Nanobody design against an ACB domain-containing protein

The target is an ACB domain-containing protein from leotiomyceta, or possibly one domain of it.

Target sequence: MVAQSAEFTKATEESKKLKSKPNNDQLLKLYALYKIGTGEDFSKATAPGMFDMTGKAKYNAWKAEVEKGTKPEDAQKEYVKFVEELKSSLGFNA

Starting nanobody: QVQLVESGGGLVQVGGSLRLSCVVSGSISIFADYGWYRQAPGKRREMVADISFLDTTKYAGSVKGRFTISRDNAKKTSYLQMNNVKPEDTGVYYCRLEDYQVYWGQGTQVTVSS

The site is mostly helical, combining the target's hydrophobic L27, L28 and L30, aromatic Y31 and Y34, and positively charged K16, K21 and K58. Numbering is sequential along each chain, without an antibody scheme. All structures and outcomes here are computed predictions, untested by experiment. Each variant is made from, and compared with, the best design so far, called the template.

1. Problem: Binder D55 forms a salt bridge with target K21, and binder Y100 rests against target Y34. What follows from swapping D to L at position 55 and Y to E at position 100? Solution: Predicted affinity increases, and this variant becomes the template. L55 lies against target K21, while E100 keeps the contact with target Y34 and adds a hydrogen bond. That bond may outweigh repulsion from nearby target E40, but neither swap is tested alone.

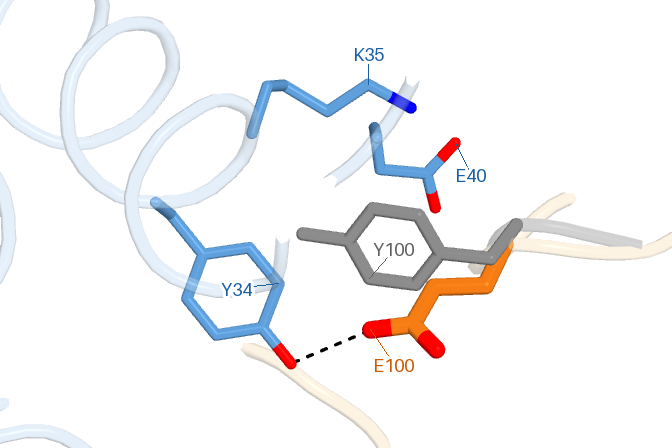
Y to E at position 100, with the old side chain gray, the new one orange, and target Y34, K35 and E40 blue. In every panel, a dashed line is a polar contact in that particular model; a bond that most other predictions lack is treated as absent in the text.

2. Problem: Binder D33 makes a salt bridge with target K58; binder F53 contacts target L27, Y31 and K58 and has a backbone hydrogen bond with target K21. What about D to Q at position 33 and F to W at position 53? Solution: The modelled interaction gets much weaker. No reliable pose emerges, so lost charge pairing and an oversized ring are only possible causes.

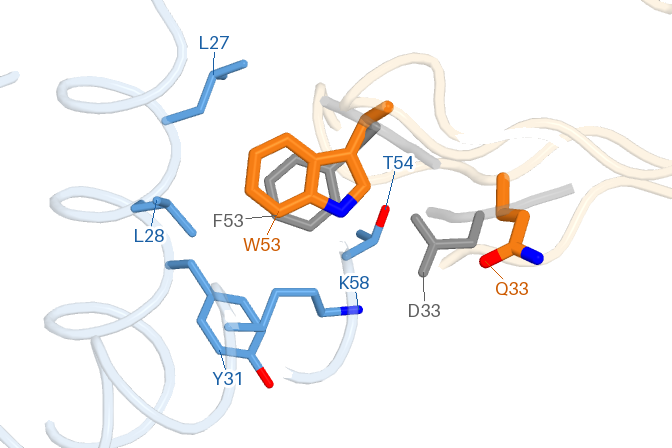
F to W at position 53 and D to Q at position 33, with target L27, Y31 and K58.

3. Problem: Binder F31 sits against target L30, Y31 and Y34; binder L54 meets target N24, L27 and L28. How do F to M at position 31 and L to S at position 54 fare? Solution: They are expected to hurt badly. The binder cannot be placed with confidence, though losing both a ring and a leucine plausibly leaves less hydrophobic surface to bury.

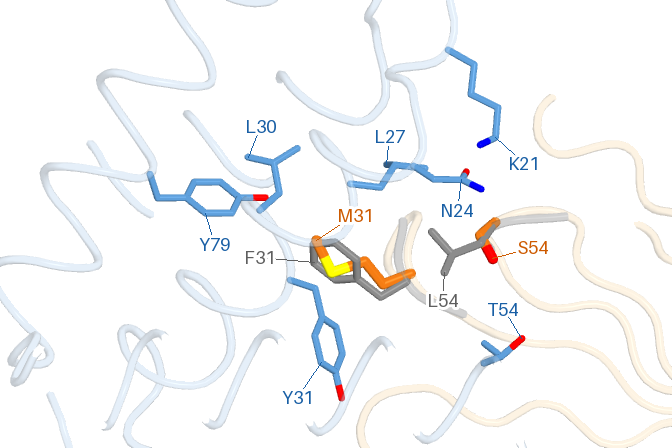
F to M at position 31 and L to S at position 54, overlaid on the template's pose, with target N24, L27, L30 and Y31.

4. Problem: Binder F53 touches target L27, Y31 and K58, and binder L55 touches target K21. What comes of F to Y at position 53 and L to N at position 55? Solution: Predicted affinity decreases sharply. There is no dependable structure to inspect, but burying the tyrosine hydroxyl could be costly.

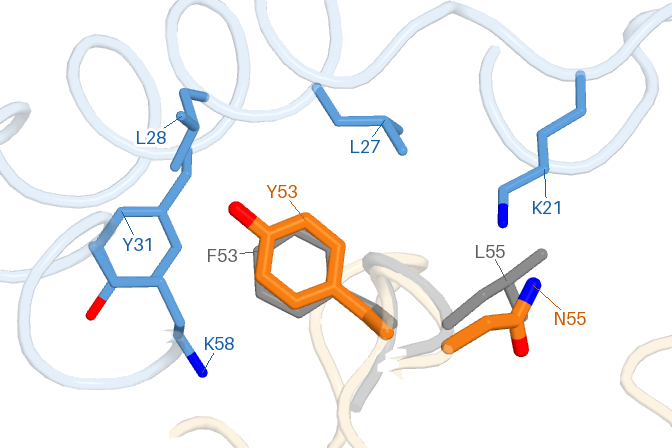
F to Y at position 53 and L to N at position 55, with target K21, L27 and Y31.

5. Problem: Binder L55 leans on target K21, while the binder's own K58 has no lasting target contact. What do L to D at position 55 and K to N at position 58 do? Solution: Predicted affinity is about unchanged, and the template stays. D55 regains its salt bridge with target K21, and N58 also finds no steady partner. Lysine's charged tip and hydrocarbon stem may let it suit either aspartate or leucine.

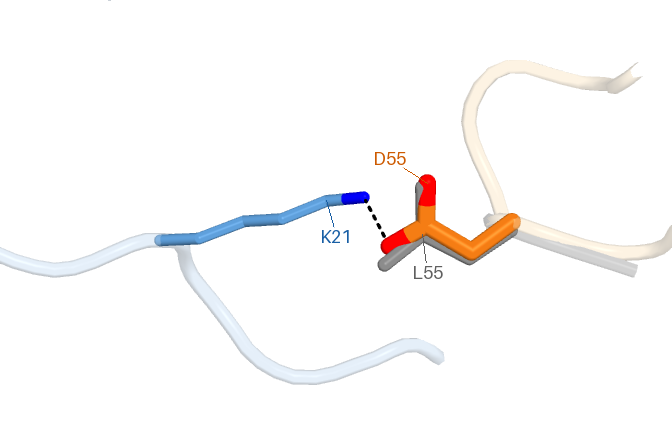
L to D at position 55, with target K21.

6. Problem: Binder L55 contacts target K21, and binder E100 hydrogen-bonds to target Y34 near target E40. What happens with L to T at position 55 and E to L at position 100? Solution: The modelled interaction holds roughly level, so the template is kept. T55 only grazes target K21, but L100 meets target Y34, T38 and E40. Binder S29 and F31 also gain contact with target Y34 and Y79, respectively. Added packing and relief from charge repulsion may offset the losses.

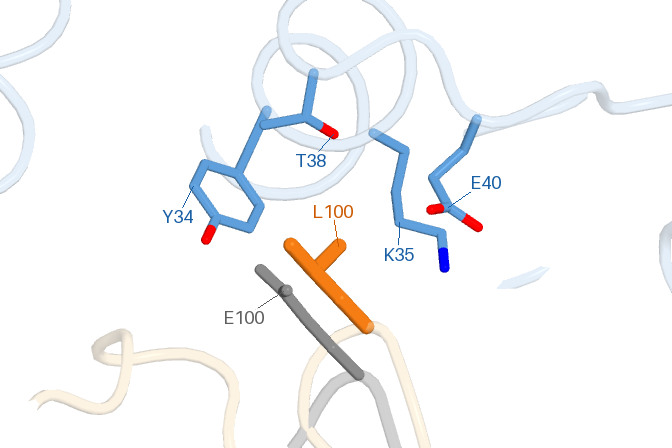
E to L at position 100, with target Y34, T38 and E40.

7. Problem: Binder D33 pairs with target K58, and binder L54 covers target N24, L27 and L28. What is the effect of D to G at position 33 and L to A at position 54? Solution: Predicted affinity decreases greatly. The pose is uncertain; trimming both side chains probably sacrifices a salt bridge and hydrophobic contact together.

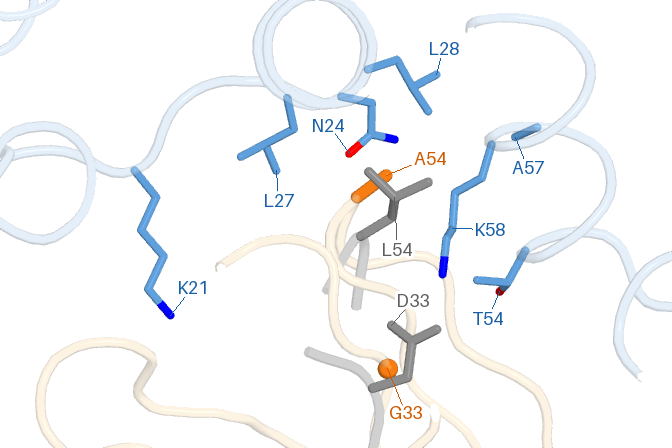
L to A at position 54 and D to G at position 33, with target N24, L27, L28 and K58.

8. Problem: Binder F31 nestles against target L30, Y31 and Y34, and binder L55 against target K21. How about F to W at position 31 and L to Q at position 55? Solution: The modelled interaction gets far weaker. W31 keeps those neighbours and adds a backbone hydrogen bond with target K58, while Q55 has no steady contact. Despite other gains, binder I28 and T56 lose hydrogen bonds and binder F53 loses target Y31, suggesting that the larger ring may shift the loops.

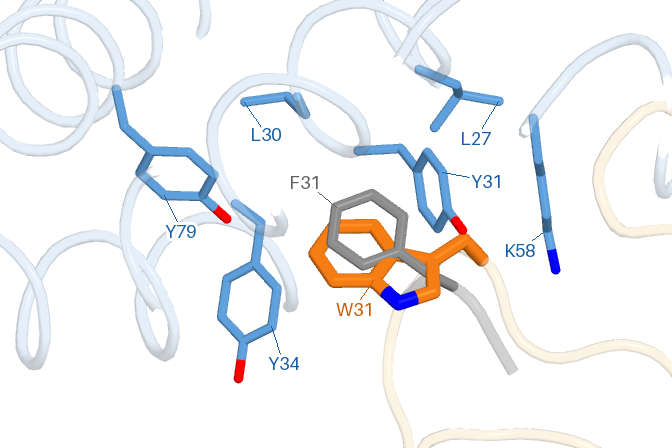
F to W at position 31, with target L30, Y31, Y34 and K58.

9. Problem: Binder S29 brushes target K16, and binder F53 lies against target L27, Y31 and K58. Do S to G at position 29 and F to I at position 53 help or hurt? Solution: The pair is expected to hurt severely. No trustworthy pose shows why, but glycine may loosen CDR1, and branched isoleucine may fit poorly where a flat ring sat.

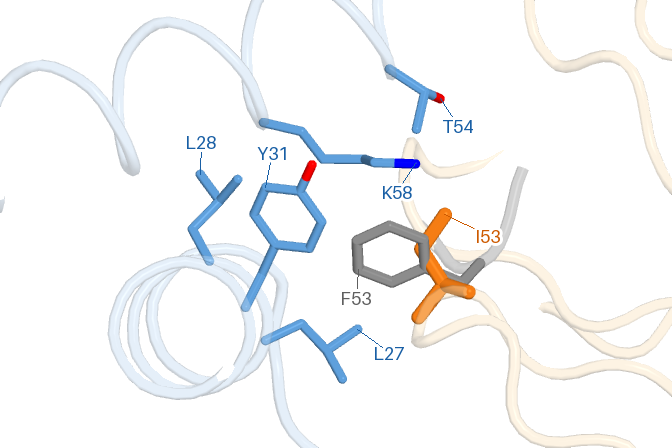
F to I at position 53, with target L27, Y31 and K58.

10. Problem: Binder F53 engages target L27, Y31 and K58, whereas binder K58 has no regular partner. What if F to I at position 53 comes with K to I at position 58? Solution: Predicted affinity decreases steeply. I53 touches only target K21, and I58 skims target F51 and M53. Binder F31 gains a backbone hydrogen bond, but binder I28 loses one and L55 leaves target K21. Losing the ring's packing is a likely contributor.

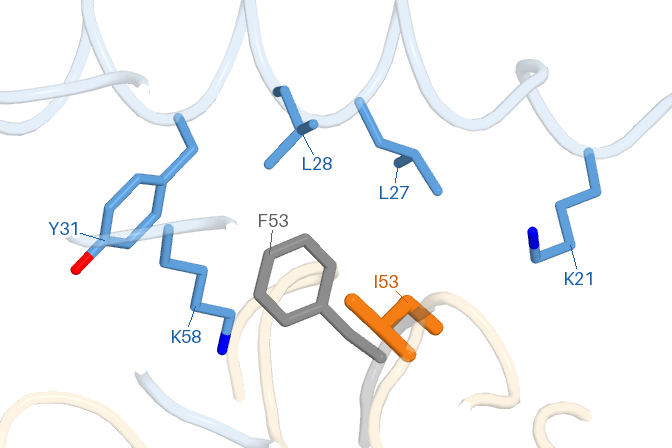
F to I at position 53, with target K21, L27, Y31 and K58.

11. Problem: Binder L54 contacts target N24, L27 and L28, with a backbone hydrogen bond to N24; binder L55 contacts target K21. Where do L to F at position 54 and L to P at position 55 lead? Solution: The modelled interaction gets weaker. F54 keeps those neighbours and adds target T54, but its backbone bond moves to target K21. P55 hardly reaches that lysine, and binder T56 loses its hydrogen bond. Extra bulk or proline's rigidity may distort CDR2.

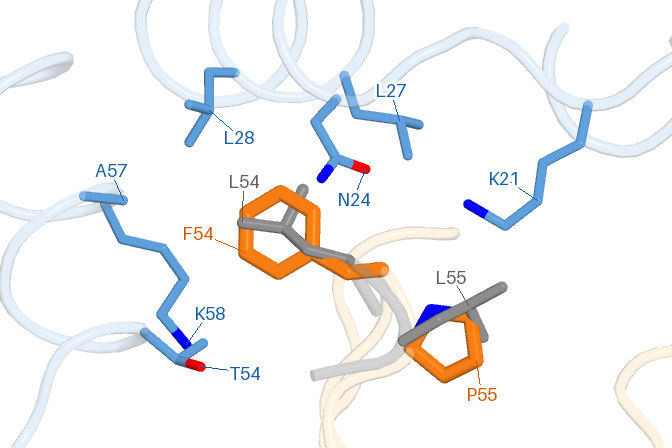
L to F at position 54 and L to P at position 55, with target K21, N24, L27 and L28.

12. Problem: Binder F53 spans target L27, Y31 and K58, and binder L55 adjoins target K21. What results from F to L at position 53 and L to D at position 55? Solution: There is a large decrease in predicted affinity. L53 keeps the backbone bond to target K21 and contact with target K58, but loses target L27 and Y31. D55 makes the salt bridge tolerated in variant 5, so the missing ring is the likelier cause.

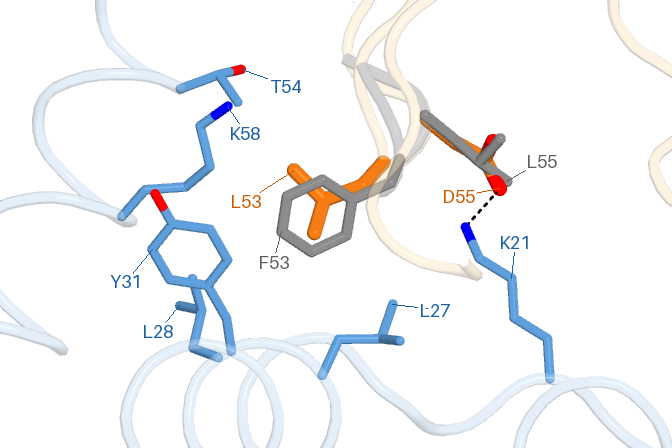
F to L at position 53 and L to D at position 55, with target K21, L27, Y31 and K58.

13. Problem: Binder S29 lightly touches target K16, and binder L55 rests on target K21. How does the design respond to S to N at position 29 and L to Y at position 55? Solution: Its modelled interaction gets much weaker. N29 grazes target Y34, Y55 still meets target K21, and binder S52 gains a hydrogen bond to target T54. These contacts do not explain the drop.

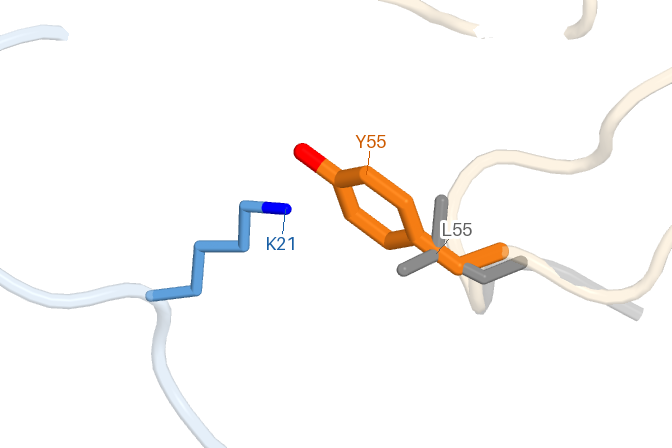
L to Y at position 55, with target K21.

14. Problem: Binder S29 just reaches target K16, and binder T56 hydrogen-bonds to target T54. What about S to T at position 29 and T to I at position 56? Solution: The modelled interaction gets stronger, and both swaps enter the template. T29 settles against target Y34, I56 brushes target M53 and T54, and binder S52 now hydrogen-bonds to target T54. Threonine's extra methyl may improve packing, though the swaps are not separated. The S52 bond also appears in poorer variants, so it is no guarantee.

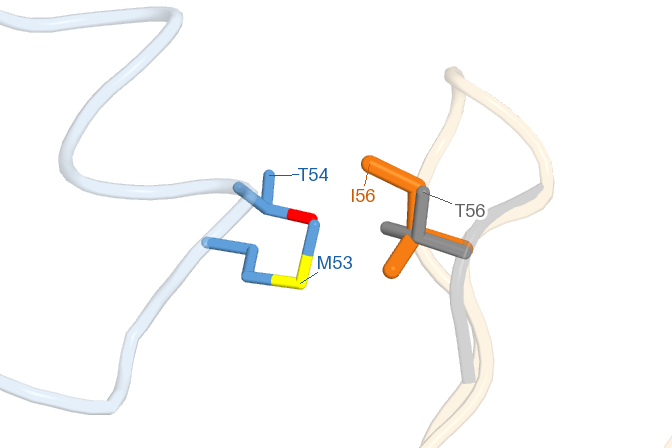
T to I at position 56, with target M53 and T54.

15. Problem: Binder S27 skims target E13 and K16, and binder D33 pairs with target K58. What do S to Y at position 27 and D to Y at position 33 bring? Solution: They are expected to hurt greatly. Binder Y27 makes only glancing contacts, while Y33 touches target T54 and hydrogen-bonds to target K58. Binder F53 loses its backbone bond, and E100 its packing against target Y34. A bulky, neutral ring may be a poor substitute for the salt bridge.

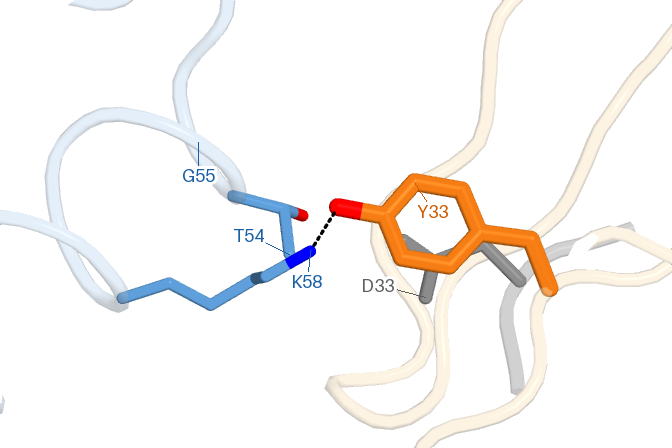
D to Y at position 33, with target T54, G55 and K58.

16. Problem: Binder S52 hydrogen-bonds to target T54, and binder L54 contacts target N24, L27 and L28. How do S to R at position 52 and L to A at position 54 fare? Solution: Predicted affinity decreases sharply. R52 trades the hydrogen bond for a salt bridge with target D52, while A54 touches only target N24 and loses its backbone bond. The new charge pair seemingly cannot repay the lost leucine contacts, though arginine's bulk may also contribute.

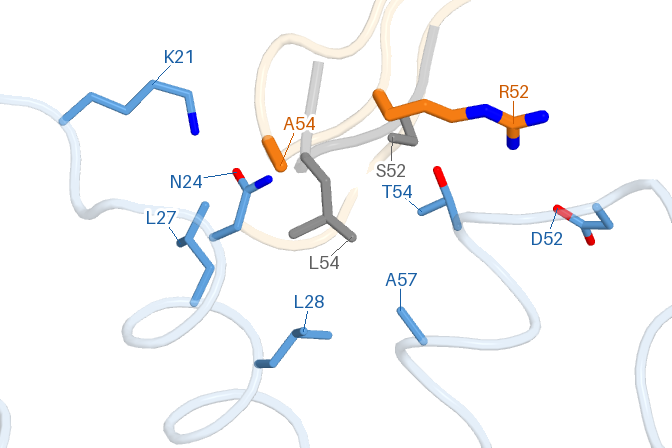
L to A at position 54 and S to R at position 52, with target N24, L27, L28 and D52.

The best design is variant 14, with a predicted affinity far above that of the starting nanobody. It carries S to T at position 29, D to L at position 55, T to I at position 56 and Y to E at position 100, and its interface is modelled with confidence.

Final nanobody: QVQLVESGGGLVQVGGSLRLSCVVSGSITIFADYGWYRQAPGKRREMVADISFLLITKYAGSVKGRFTISRDNAKKTSYLQMNNVKPEDTGVYYCRLEDEQVYWGQGTQVTVSS

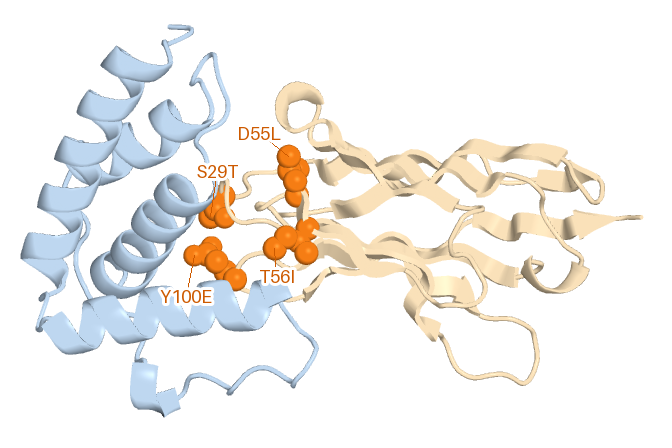
The final complex, with the target pale blue, the binder pale orange and side chains that differ from the start as orange spheres.

What does this target want? The predictions favor a closely fitted hydrophobic core: binder F31 against target L30, Y31 and Y34, binder F53 against target L27, Y31 and K58, and binder L54 against target N24, L27 and L28. Around it, they favor an acidic D33 facing target K58, a small polar S52 beside target T54, and I28 and I30 along target K16.

The binder's rim offers more choice. T29 and E100 flank target Y34 in the best design, with I56 near target M53. In the pairs tried, leucine also serves at position 100, and leucine, aspartate or threonine at position 55.

The predictions argue against replacing either core phenylalanine, shrinking or enlarging L54, or removing the charge of D33. Every variant with such a swap fares worse, although each also carries a second swap, so these individual preferences remain inferences.